# A nanobody against a DUF1877 family protein

The target is a DUF1877 family protein from Bacillales.

Target sequence: MGMLGQYVMVDEDTLERMMEMDGSELMNTLEKLIEGGSEYYDIDKLWEELHLALTGVSASEPIEGDPLSEAVVVVHVFEVEEEDGFFACTEQDELEDIIAAMQQVDFDQLKTDGVAEELRAALKVEFAGLLDFYGKALAGGKHVIFSVA

Starting nanobody, numbered sequentially along its chain: DVQLVESGGGLVQAGGSLRLSCAASGFISRLDVMYWGRQAPGKGREWVSGILLGKGRIAYASSVKGRFTISRDNAKNTLYLQMNNLKPEDTALYYCARSRNTAALTSFNRNSHWGQGTQVTVSS

The predicted pose of the binder on its target:
């Protein structure tokens, strides 16, 4: 815990190049994309807690095929050395089902046993921000890269 | 929501050949890895060969390199394993798998979707 998470929109040509990169190349590419004006969403350290709030399980145990798990830790994992961090991708044609599932969530009805009210309020903000980010990615035909480093 | 059905197994004499097929249905992405694994009686699962679907990158276990060939027919959404110069130690249940983690290109991945397998028996 404590690792920073972010989501970055990438176009098709960029994704094709990223499939051949190691972890340091992936991170450098994402940094250059953000510096160059690519849209991104910084979820800070809250991605693990958001995953737990939405799914009831740890983000270290993602649930393949569960669109709420995939909303947070995304769909396809890139092989990198463990010390380089975590990188994953949701392709643009996978976003619609994730967005639809997120839109069905009433965040105020989630059972968040043991979660402080301040944290729960922050998670609600991040959930709404992430949903908006995914909406923009879908509308722009963009893929989404999730990284934790 | 992916289904994998293997076929093509059977009994063959040492030195012979078989071609295994894996028919895939459901959602399969270019970022997925499909691979063949096998399990001999009383032994653990062994990764055999994998292919990264979008780029077509292929890898083989050292025990089968030069004898086995993995391939894919995109039109039929089918994965193949051509097995030549078969040996008794190749006797196993062969299964097809799909993983959304690219590490599966070179190693067993526990979070894969699996077929039920097809038996290959190599007699001496």
């Amino acid at each position: 815990m404590g690792m920073l998470g972010q989501y970055v929109m990438v176009d098709e040509d960029t994704l094709e190049r990223m499939m051949e990169m190691d972890g340091s190349e992936l991170m450098n590419t994402l940094e250059k994309l953000i510096e160059g004006g690519s849209e991104y969403y910084d979820i800070d350290k809250l991605w693990e807690e958001l995953h737990l709030a939405l799914t009831g399980v740890s983000a270290s145990e993602p649930i393949e095929g569960d669109p709420l798990s995939e909303a947070v830790v995304v769909v396809h994992v890139f092989e990198v050395e463990e010390e380089d961090g975590f990188f994953a991708c949701t392709e643009q044609d996978e976003l619609e089902d994730i967005i639809a599932a997120m839109q069905q969530v009433d965040f105020d009805q989630l059972k968040t046993d043991g979660v402080a009210e301040e944290l729960r309020a922050a998670l609600k903000v991040e959930f709404a921000g992430l949903l908006d980010f995914y909406g923009k990615a879908l509308a722009g035909g963009k893929h989404v890269i999730f990284s934790v480093a | 929501d992916v289904q994998l059905v293997e076929s093509g197994g059977g009994l063959v004499q040492a030195g012979g050949s078989l071609r295994l097929s894996c028919a895939a249905s459901g959602f399969i992405s270019r970022l997925d890895v499909m691979y063949w694994g096998r399990q001999a009686p009383g032994k653990g699962r062994e990764w055999v060969s994998g292919i990264l679907l979008g780029k077509g990158r292929i890898a083989y276990a050292s025990s089968v390199k030069g004898r086995f060939t993995i391939s894919r027919d995109n039109a039929k959404n089918t994965l193949y394993l051509q097995m030549n110069n078969l040996k008794p130690e190749d006797t196993a249940l062969y299964y097809c798998a799909r993983s959304r983690n690219t590490a599966a290109l070179t190693s067993f991945n526990r979070n894969s979707h699996w077929g039920q397998g097809t038996q290959v028996t190599v007699s001496s």

Every structure here is predicted, and every binding outcome is computed from those structures rather than measured.

## CDR3 and the target's strand around V77

The binder's R100 forms salt bridges with the target's E64 and E70, rests against E64, V75 and H76, and pairs its backbone with V77. The binder's A103 touches target E79. So if I introduce R100K/A103H, does predicted binding go down?

Yes, it drops, and the nanobody has no reliable placement on the target. Lysine may be a poor substitute for arginine's broad charged group, or histidine may crowd the strand, but this variant cannot separate the two. The starting design remains the current lead.

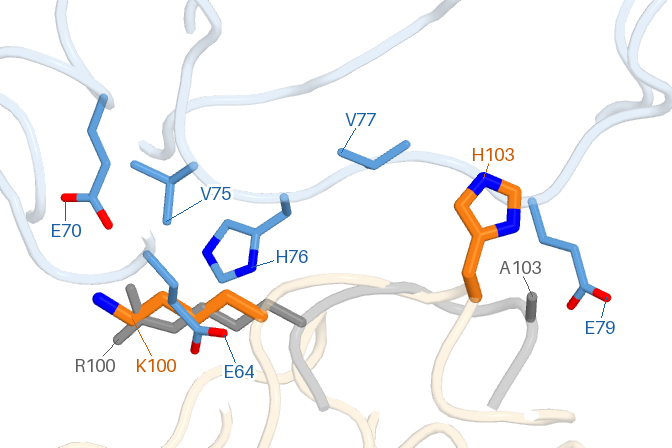
R100K/A103H, with old side chains in gray, new ones in orange, and target residues including E64, E70 and E79 in blue. In every panel, a dashed line is a polar contact in that particular model; the description keeps to bonds found in a majority of the models.

The binder's T102 hydrogen-bonds backbone to backbone with target V77, and also bonds to the backbone of target E79. Would T102A disrupt binding?

No, it is predicted to enhance binding, and this variant becomes the current lead. Alanine keeps the V77 bond, gives up the one to E79 and settles against target F78. Binder R57 gains a salt bridge to E79, while binder A103 and R30 lose their packing against target E79 and E91, respectively. A small nonpolar side chain may let the loop sit more comfortably along the strand.

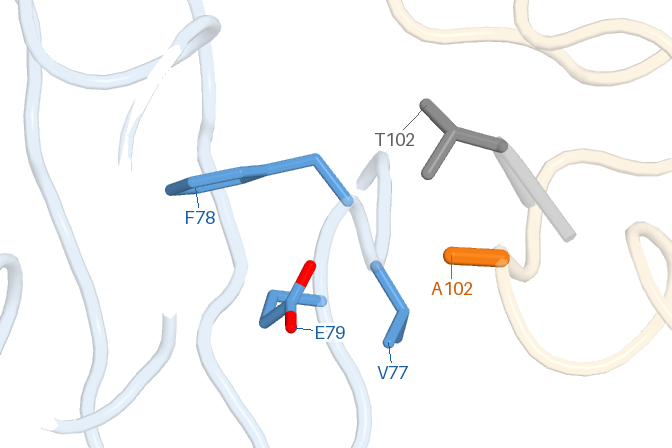
T102A beside the target's V77, F78 and E79.

## CDR1, facing target H76 and a group of glutamates

The binder's D32 makes a hydrogen bond to target H76. Can you work out the effect of D32H on how well the binder recognises the target?

Predicted recognition suffers badly, and no convincing bound arrangement emerges. The likely reason is that a compact carboxylate suits H76 better than a bulkier, mostly neutral ring does.

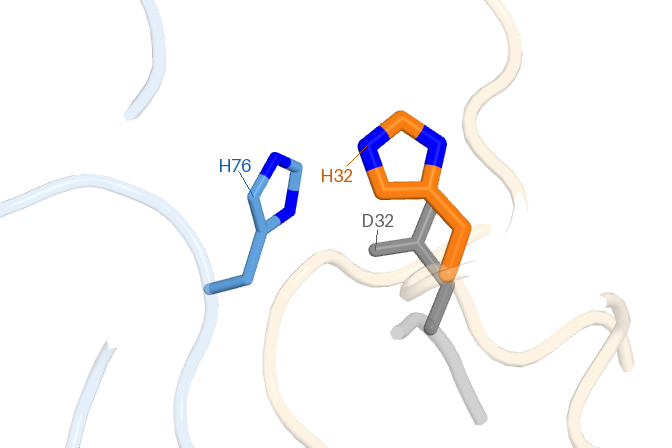
D32H beside the target's H76.

The binder's R30 forms salt bridges with the target's E12, E16 and E91 and lies against M19. What is your verdict on R30M?

Strongly detrimental, according to the prediction, which leaves the nanobody's position uncertain. Methionine is long and flexible but uncharged, so it presumably has little to offer the glutamates.

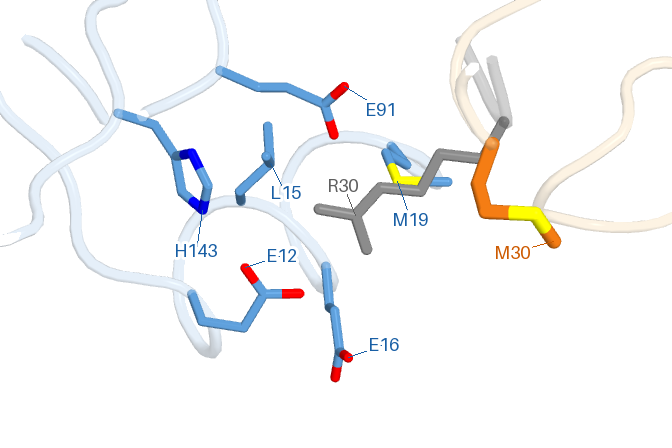
R30M among the target's E12, E16, M19 and E91.

Suppose the residue facing those glutamates and M19 keeps its positive charge. How does R30K change affinity?

It is predicted to lower it. Lysine still pairs with the target's E12 and E16 and touches M19, but the bridge to E91 is gone. Arginine's wider guanidinium group seems able to span the helix and the E91 loop in a way that a single amino group cannot.

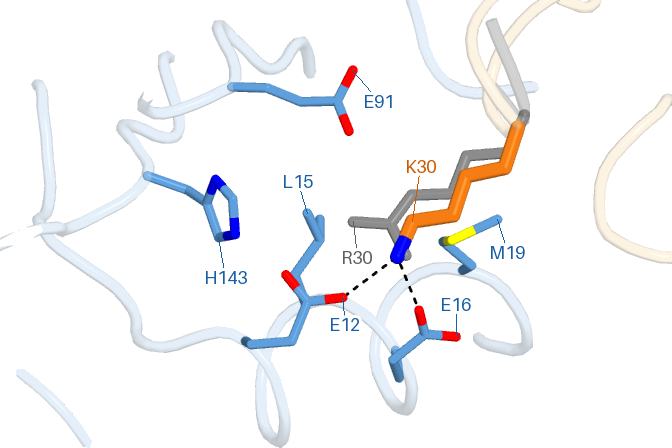
R30K with the target's E12, E16, M19 and E91.

## CDR3 and the target's E64 and E70

Recall that binder R100 bridges to target E64 and E70 while lying along V75 and H76. Assuming the R100F variant were built, would it beat the current lead at binding?

Probably not; it is predicted to fall short. Phenylalanine preserves the packing and the backbone pairing with target V77, and adds a backbone hydrogen bond to E64. Both salt bridges vanish, however, which suggests that filling the space does not make up for the charge.

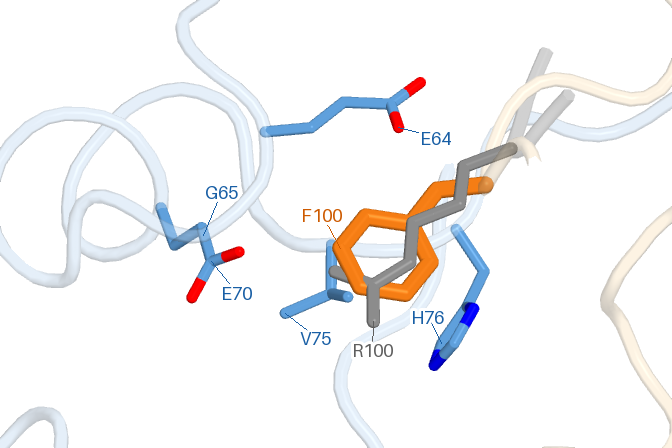
R100F near the target's E64, E70, V75 and H76.

## CDR1 and CDR2 along the target's helix

The binder's K55 leans on the target's M19 and E20, along the helix from where binder R30 meets E12, E16 and the loop residue E91. If I introduce R30K/K55L, does binding go down?

Yes, predicted binding drops. Leucine keeps the M19 and E20 contacts, but K30 reaches only E12 and E16, and binder R57 loses its bridge to target E79. R30K was already unfavorable alone, so we learn only that leucine does not rescue it.

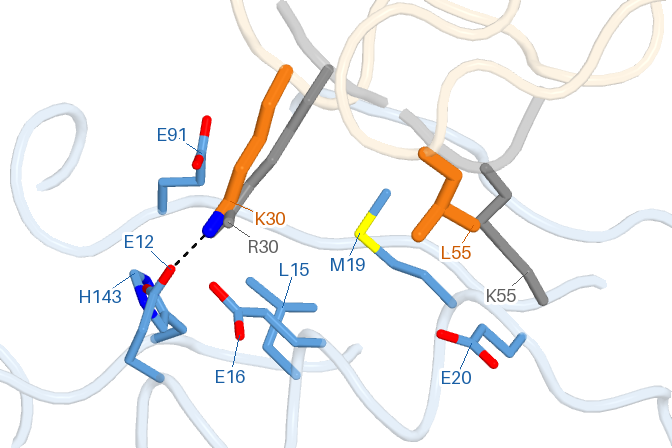
R30K/K55L with the target's E12, E16, M19, E20 and E91.

Would R30Y, which puts an aromatic ring where arginine meets the target's glutamates and M19, disrupt binding?

Yes, modelled binding is severely disrupted, with no dependable docking arrangement. Tyrosine can donate a hydrogen bond, but a rigid, neutral ring is probably a poor match for so much negative charge.

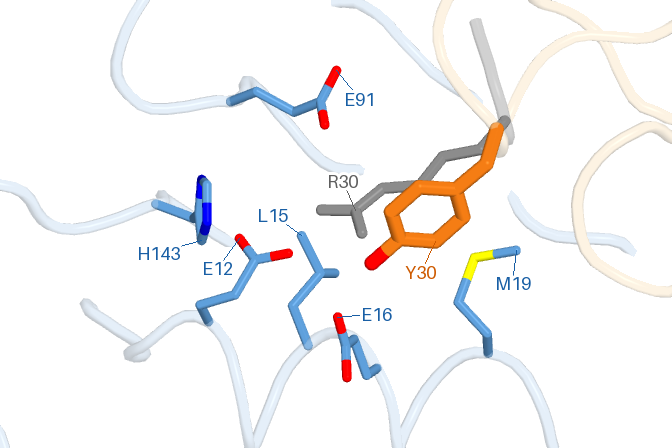
R30Y facing the target's E12, E16, M19 and E91.

The binder's L31 nestles among the target's M19, H76, F78, C89 and E91, while binder K55 rests on M19 and E20. I wonder, what would L31F/K55R do to recognition?

Recognition suffers greatly in the prediction. Phenylalanine keeps leucine's neighbors and also reaches target L15, and arginine adds a salt bridge to E20 and a hydrogen bond to the M19 backbone. Meanwhile, binder D32 loses its bond to H76. The extra bulk may shift the loops out of place, though neither replacement can be blamed individually. Notice that gaining contacts need not improve a design.

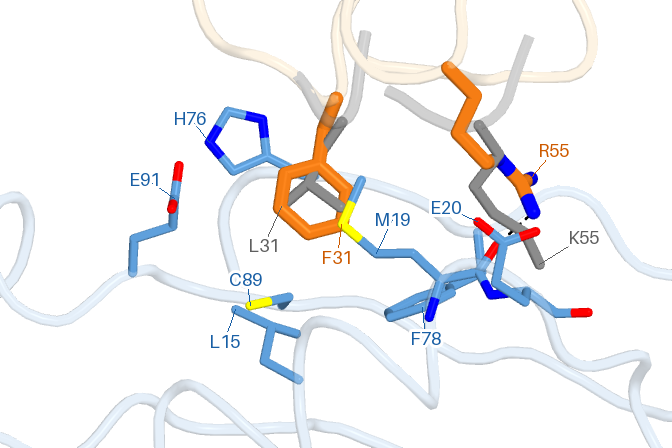
L31F/K55R with the target's L15, M19, E20, H76, F78 and C89.

Now put a small polar amide in place of the arginine that bridges target E12, E16 and E91. Your verdict on R30N?

Highly detrimental to predicted binding, and the nanobody cannot be placed with confidence. Asparagine is neutral and probably too short to span the glutamates, so polarity alone appears insufficient.

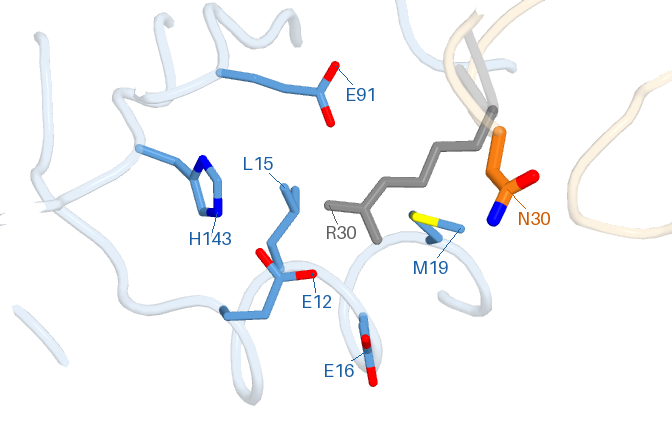
R30N amid the target's E12, E16, M19 and E91.

## The CDR1 rim near target E94

The binder's F27 only grazes the target's E94. How does F27T change affinity?

It probably leaves it unchanged, as the two designs are predicted to be about even. Threonine makes no lasting contact with the target, suggesting that the ring contributed little. The current lead keeps F27.

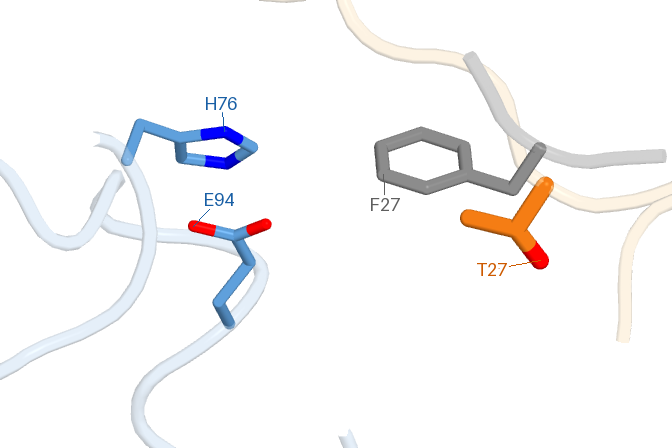
F27T near the target's H76 and E94.

## The basic side chains of CDR3 and CDR2

Consider again binder R100, with its salt bridges to target E64 and E70. If the R100Y variant were built, would it outdo the current lead?

Probably not; its computed binding falls short. Tyrosine retains the packing and the backbone bond to target V77, but both salt bridges go, as does the one from binder R98 to E64. As with phenylalanine, a ring seems unable to replace a positive charge beside these glutamates.

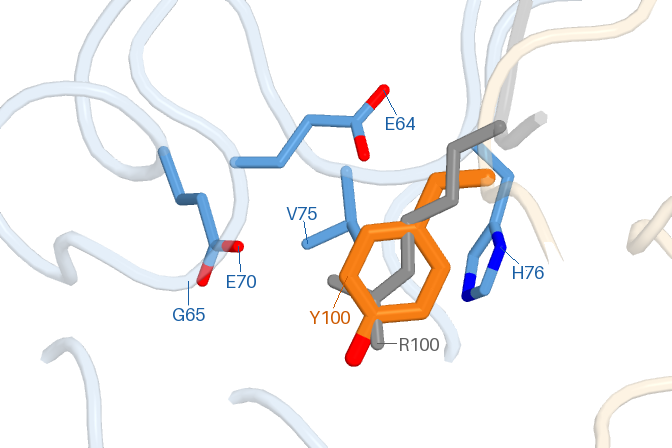
R100Y alongside the target's E64, E70, V75 and H76.

In the current lead, K55 lies on the target's M19 and E20, and A103 just brushes target V80. So if I introduce K55R/A103L, does binding go down?

Yes, it is predicted to drop steeply. Arginine keeps the packing and adds a hydrogen bond to the M19 backbone, while leucine finds no stable partner. These contacts do not explain the loss. Both variants containing K55R fare very poorly, which casts suspicion on it, but each carries a second replacement.

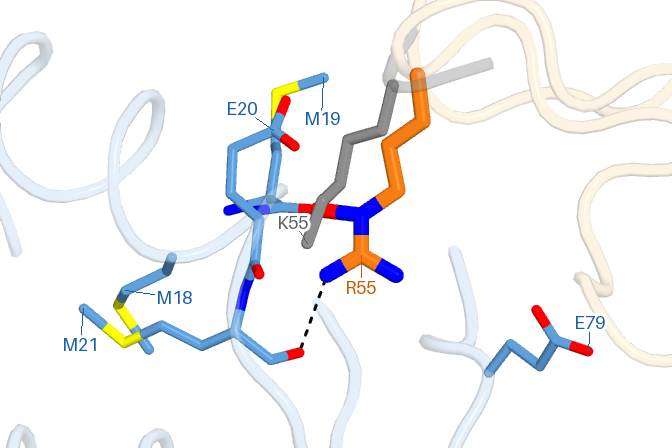
K55R beside the target's M18, M19, E20 and M21.

Would K55G, which removes the side chain resting on target M19 and E20 altogether, disrupt binding?

No, it enhances predicted binding, and the current lead now carries T102A/K55G. Glycine hardly touches those two residues, while binder R57 gains a hydrogen bond to the backbone of target F78. Less bulk or more backbone freedom may let CDR2 settle better. A nearby glutamate, it seems, does not always call for a lysine.

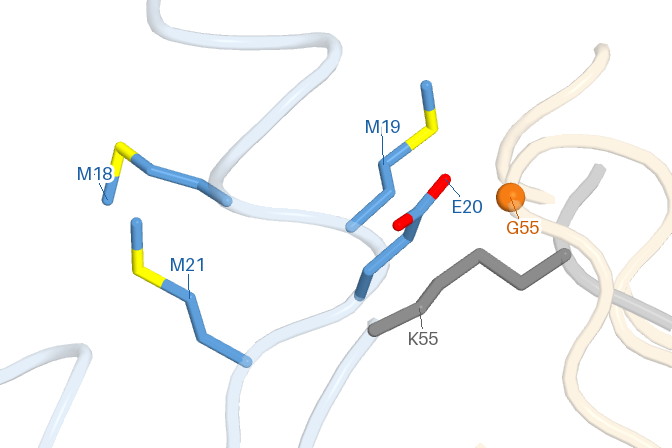
K55G next to the target's M18, M19, E20 and M21.

## The pocket around binder L31 and the outskirts of the site

Binder L31 still sits among the target's M19, H76, F78, C89 and E91. Can you tell me how L31V affects recognition?

Predicted recognition suffers heavily, and no trustworthy bound position is found. Valine is shorter and branches next to the backbone, so it may fail to reach into this largely nonpolar pocket. The larger phenylalanine also fared badly, although alongside K55R, which is consistent with a pocket suited to leucine's shape.

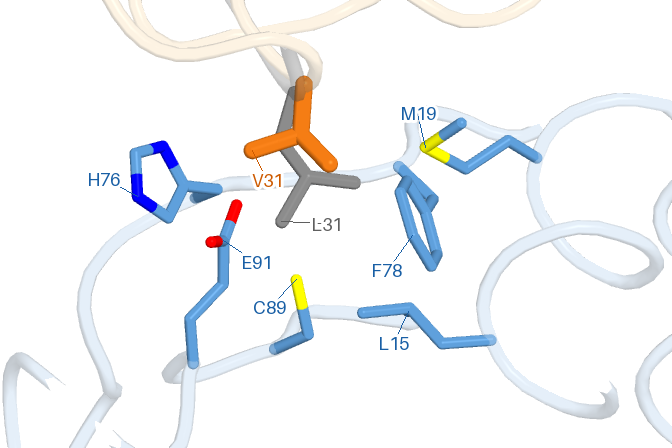
L31V among the target's M19, H76, F78, C89 and E91.

Binder F27 now skims the target's H76 and E94, and binder F108, in CDR3, has no persistent contact with the target. What is the verdict on F27T/F108L?

Beneficial, by prediction, and both replacements join the current lead. Neither new residue holds a contact with the target, so the contacts leave the gain unexplained. F27T alone was neutral on an earlier lead, hinting at a role for F108L or the combination, but no variant isolates F108L.

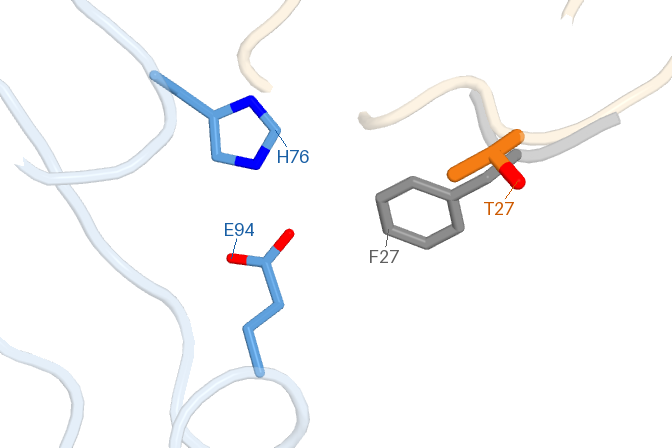
F27T with the target's H76 and E94.

## The surface around target F78 and M19

The binder's A102 pairs its backbone with target V77 and now touches both F78 and E79. How does A102I change affinity?

It is expected to lower it. Isoleucine keeps those contacts and adds packing against target V77 and V80. Binder L52 comes to rest on target M19, but binder L31 loses F78. Since alanine also outperforms threonine here, a branched side chain may wedge the loop against the strand and disturb the neighboring fit.

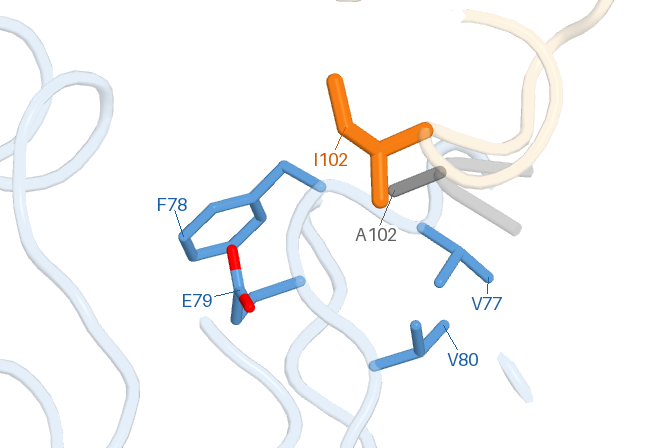
A102I against the target's V77, F78, E79 and V80.

Binder L52 lightly touches the target's M19 and F78, while binder R30 holds target E12, E16 and E91 and lies on M19. Assuming the R30T/L52I variant were built, would it beat the current lead?

Probably not; it is predicted to fall far short, with no well-defined placement on the target. Losing the charge at position 30 is a plausible cause, given the other neutral replacements there, but the share due to L52I is unknown.

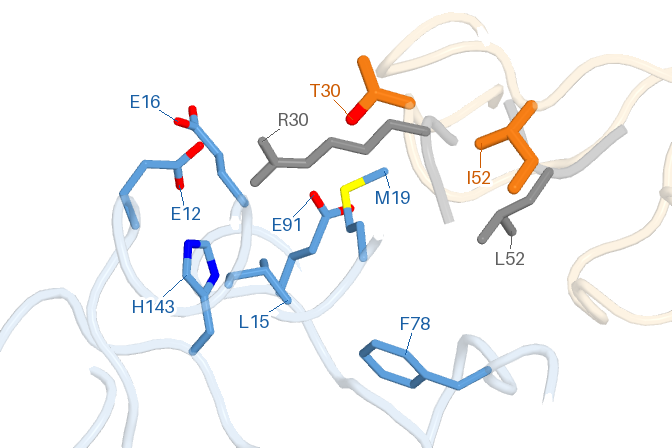
R30T/L52I with the target's E12, E16, M19, F78 and E91.

## The interface as a whole

The best design carries F27T/K55G/T102A/F108L. It is predicted to bind far better than the starting nanobody, and its modelled interface is moderately confident.

Final sequence: DVQLVESGGGLVQAGGSLRLSCAASGTISRLDVMYWGRQAPGKGREWVSGILLGGGRIAYASSVKGRFTISRDNAKNTLYLQMNNLKPEDTALYYCARSRNAAALTSLNRNSHWGQGTQVTVSS

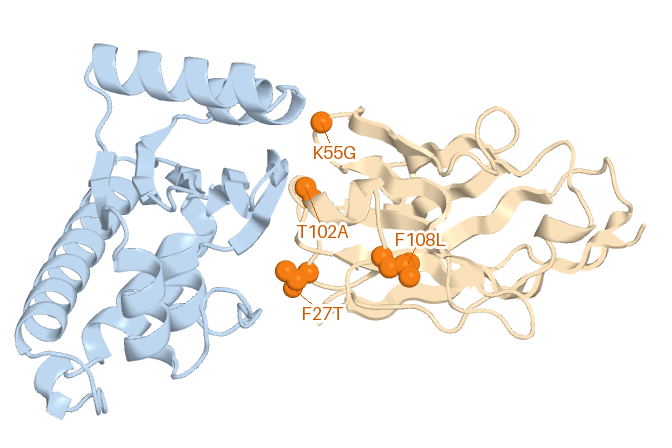
The final complex, with the target in pale blue, the binder in pale orange and side chains that differ from the start as orange spheres.

So what does this target want from a binder? The predictions favor arginine at two acidic patches: binder R30 against target E12, E16 and E91, and binder R100 against target E64 and E70. Between them, they favor leucine at binder position 31, in the pocket lined by target M19, F78 and C89, and aspartate at position 32, facing target H76. Binder R57, R98 and R110 add modelled salt bridges to target E79, E64 and E61, respectively, though no variant tests them.

Elsewhere, the predictions favor small residues: alanine at binder position 102, where CDR3 pairs its backbone with target V77, and glycine at position 55, beside the helix. Positions 27 and 108 appear not to need aromatic rings. The predictions argue against neutral residues or even lysine at 30, rings at 100, valine at 31, histidine at 32 and branched side chains at 102, and they give reason to be wary of arginine at 55.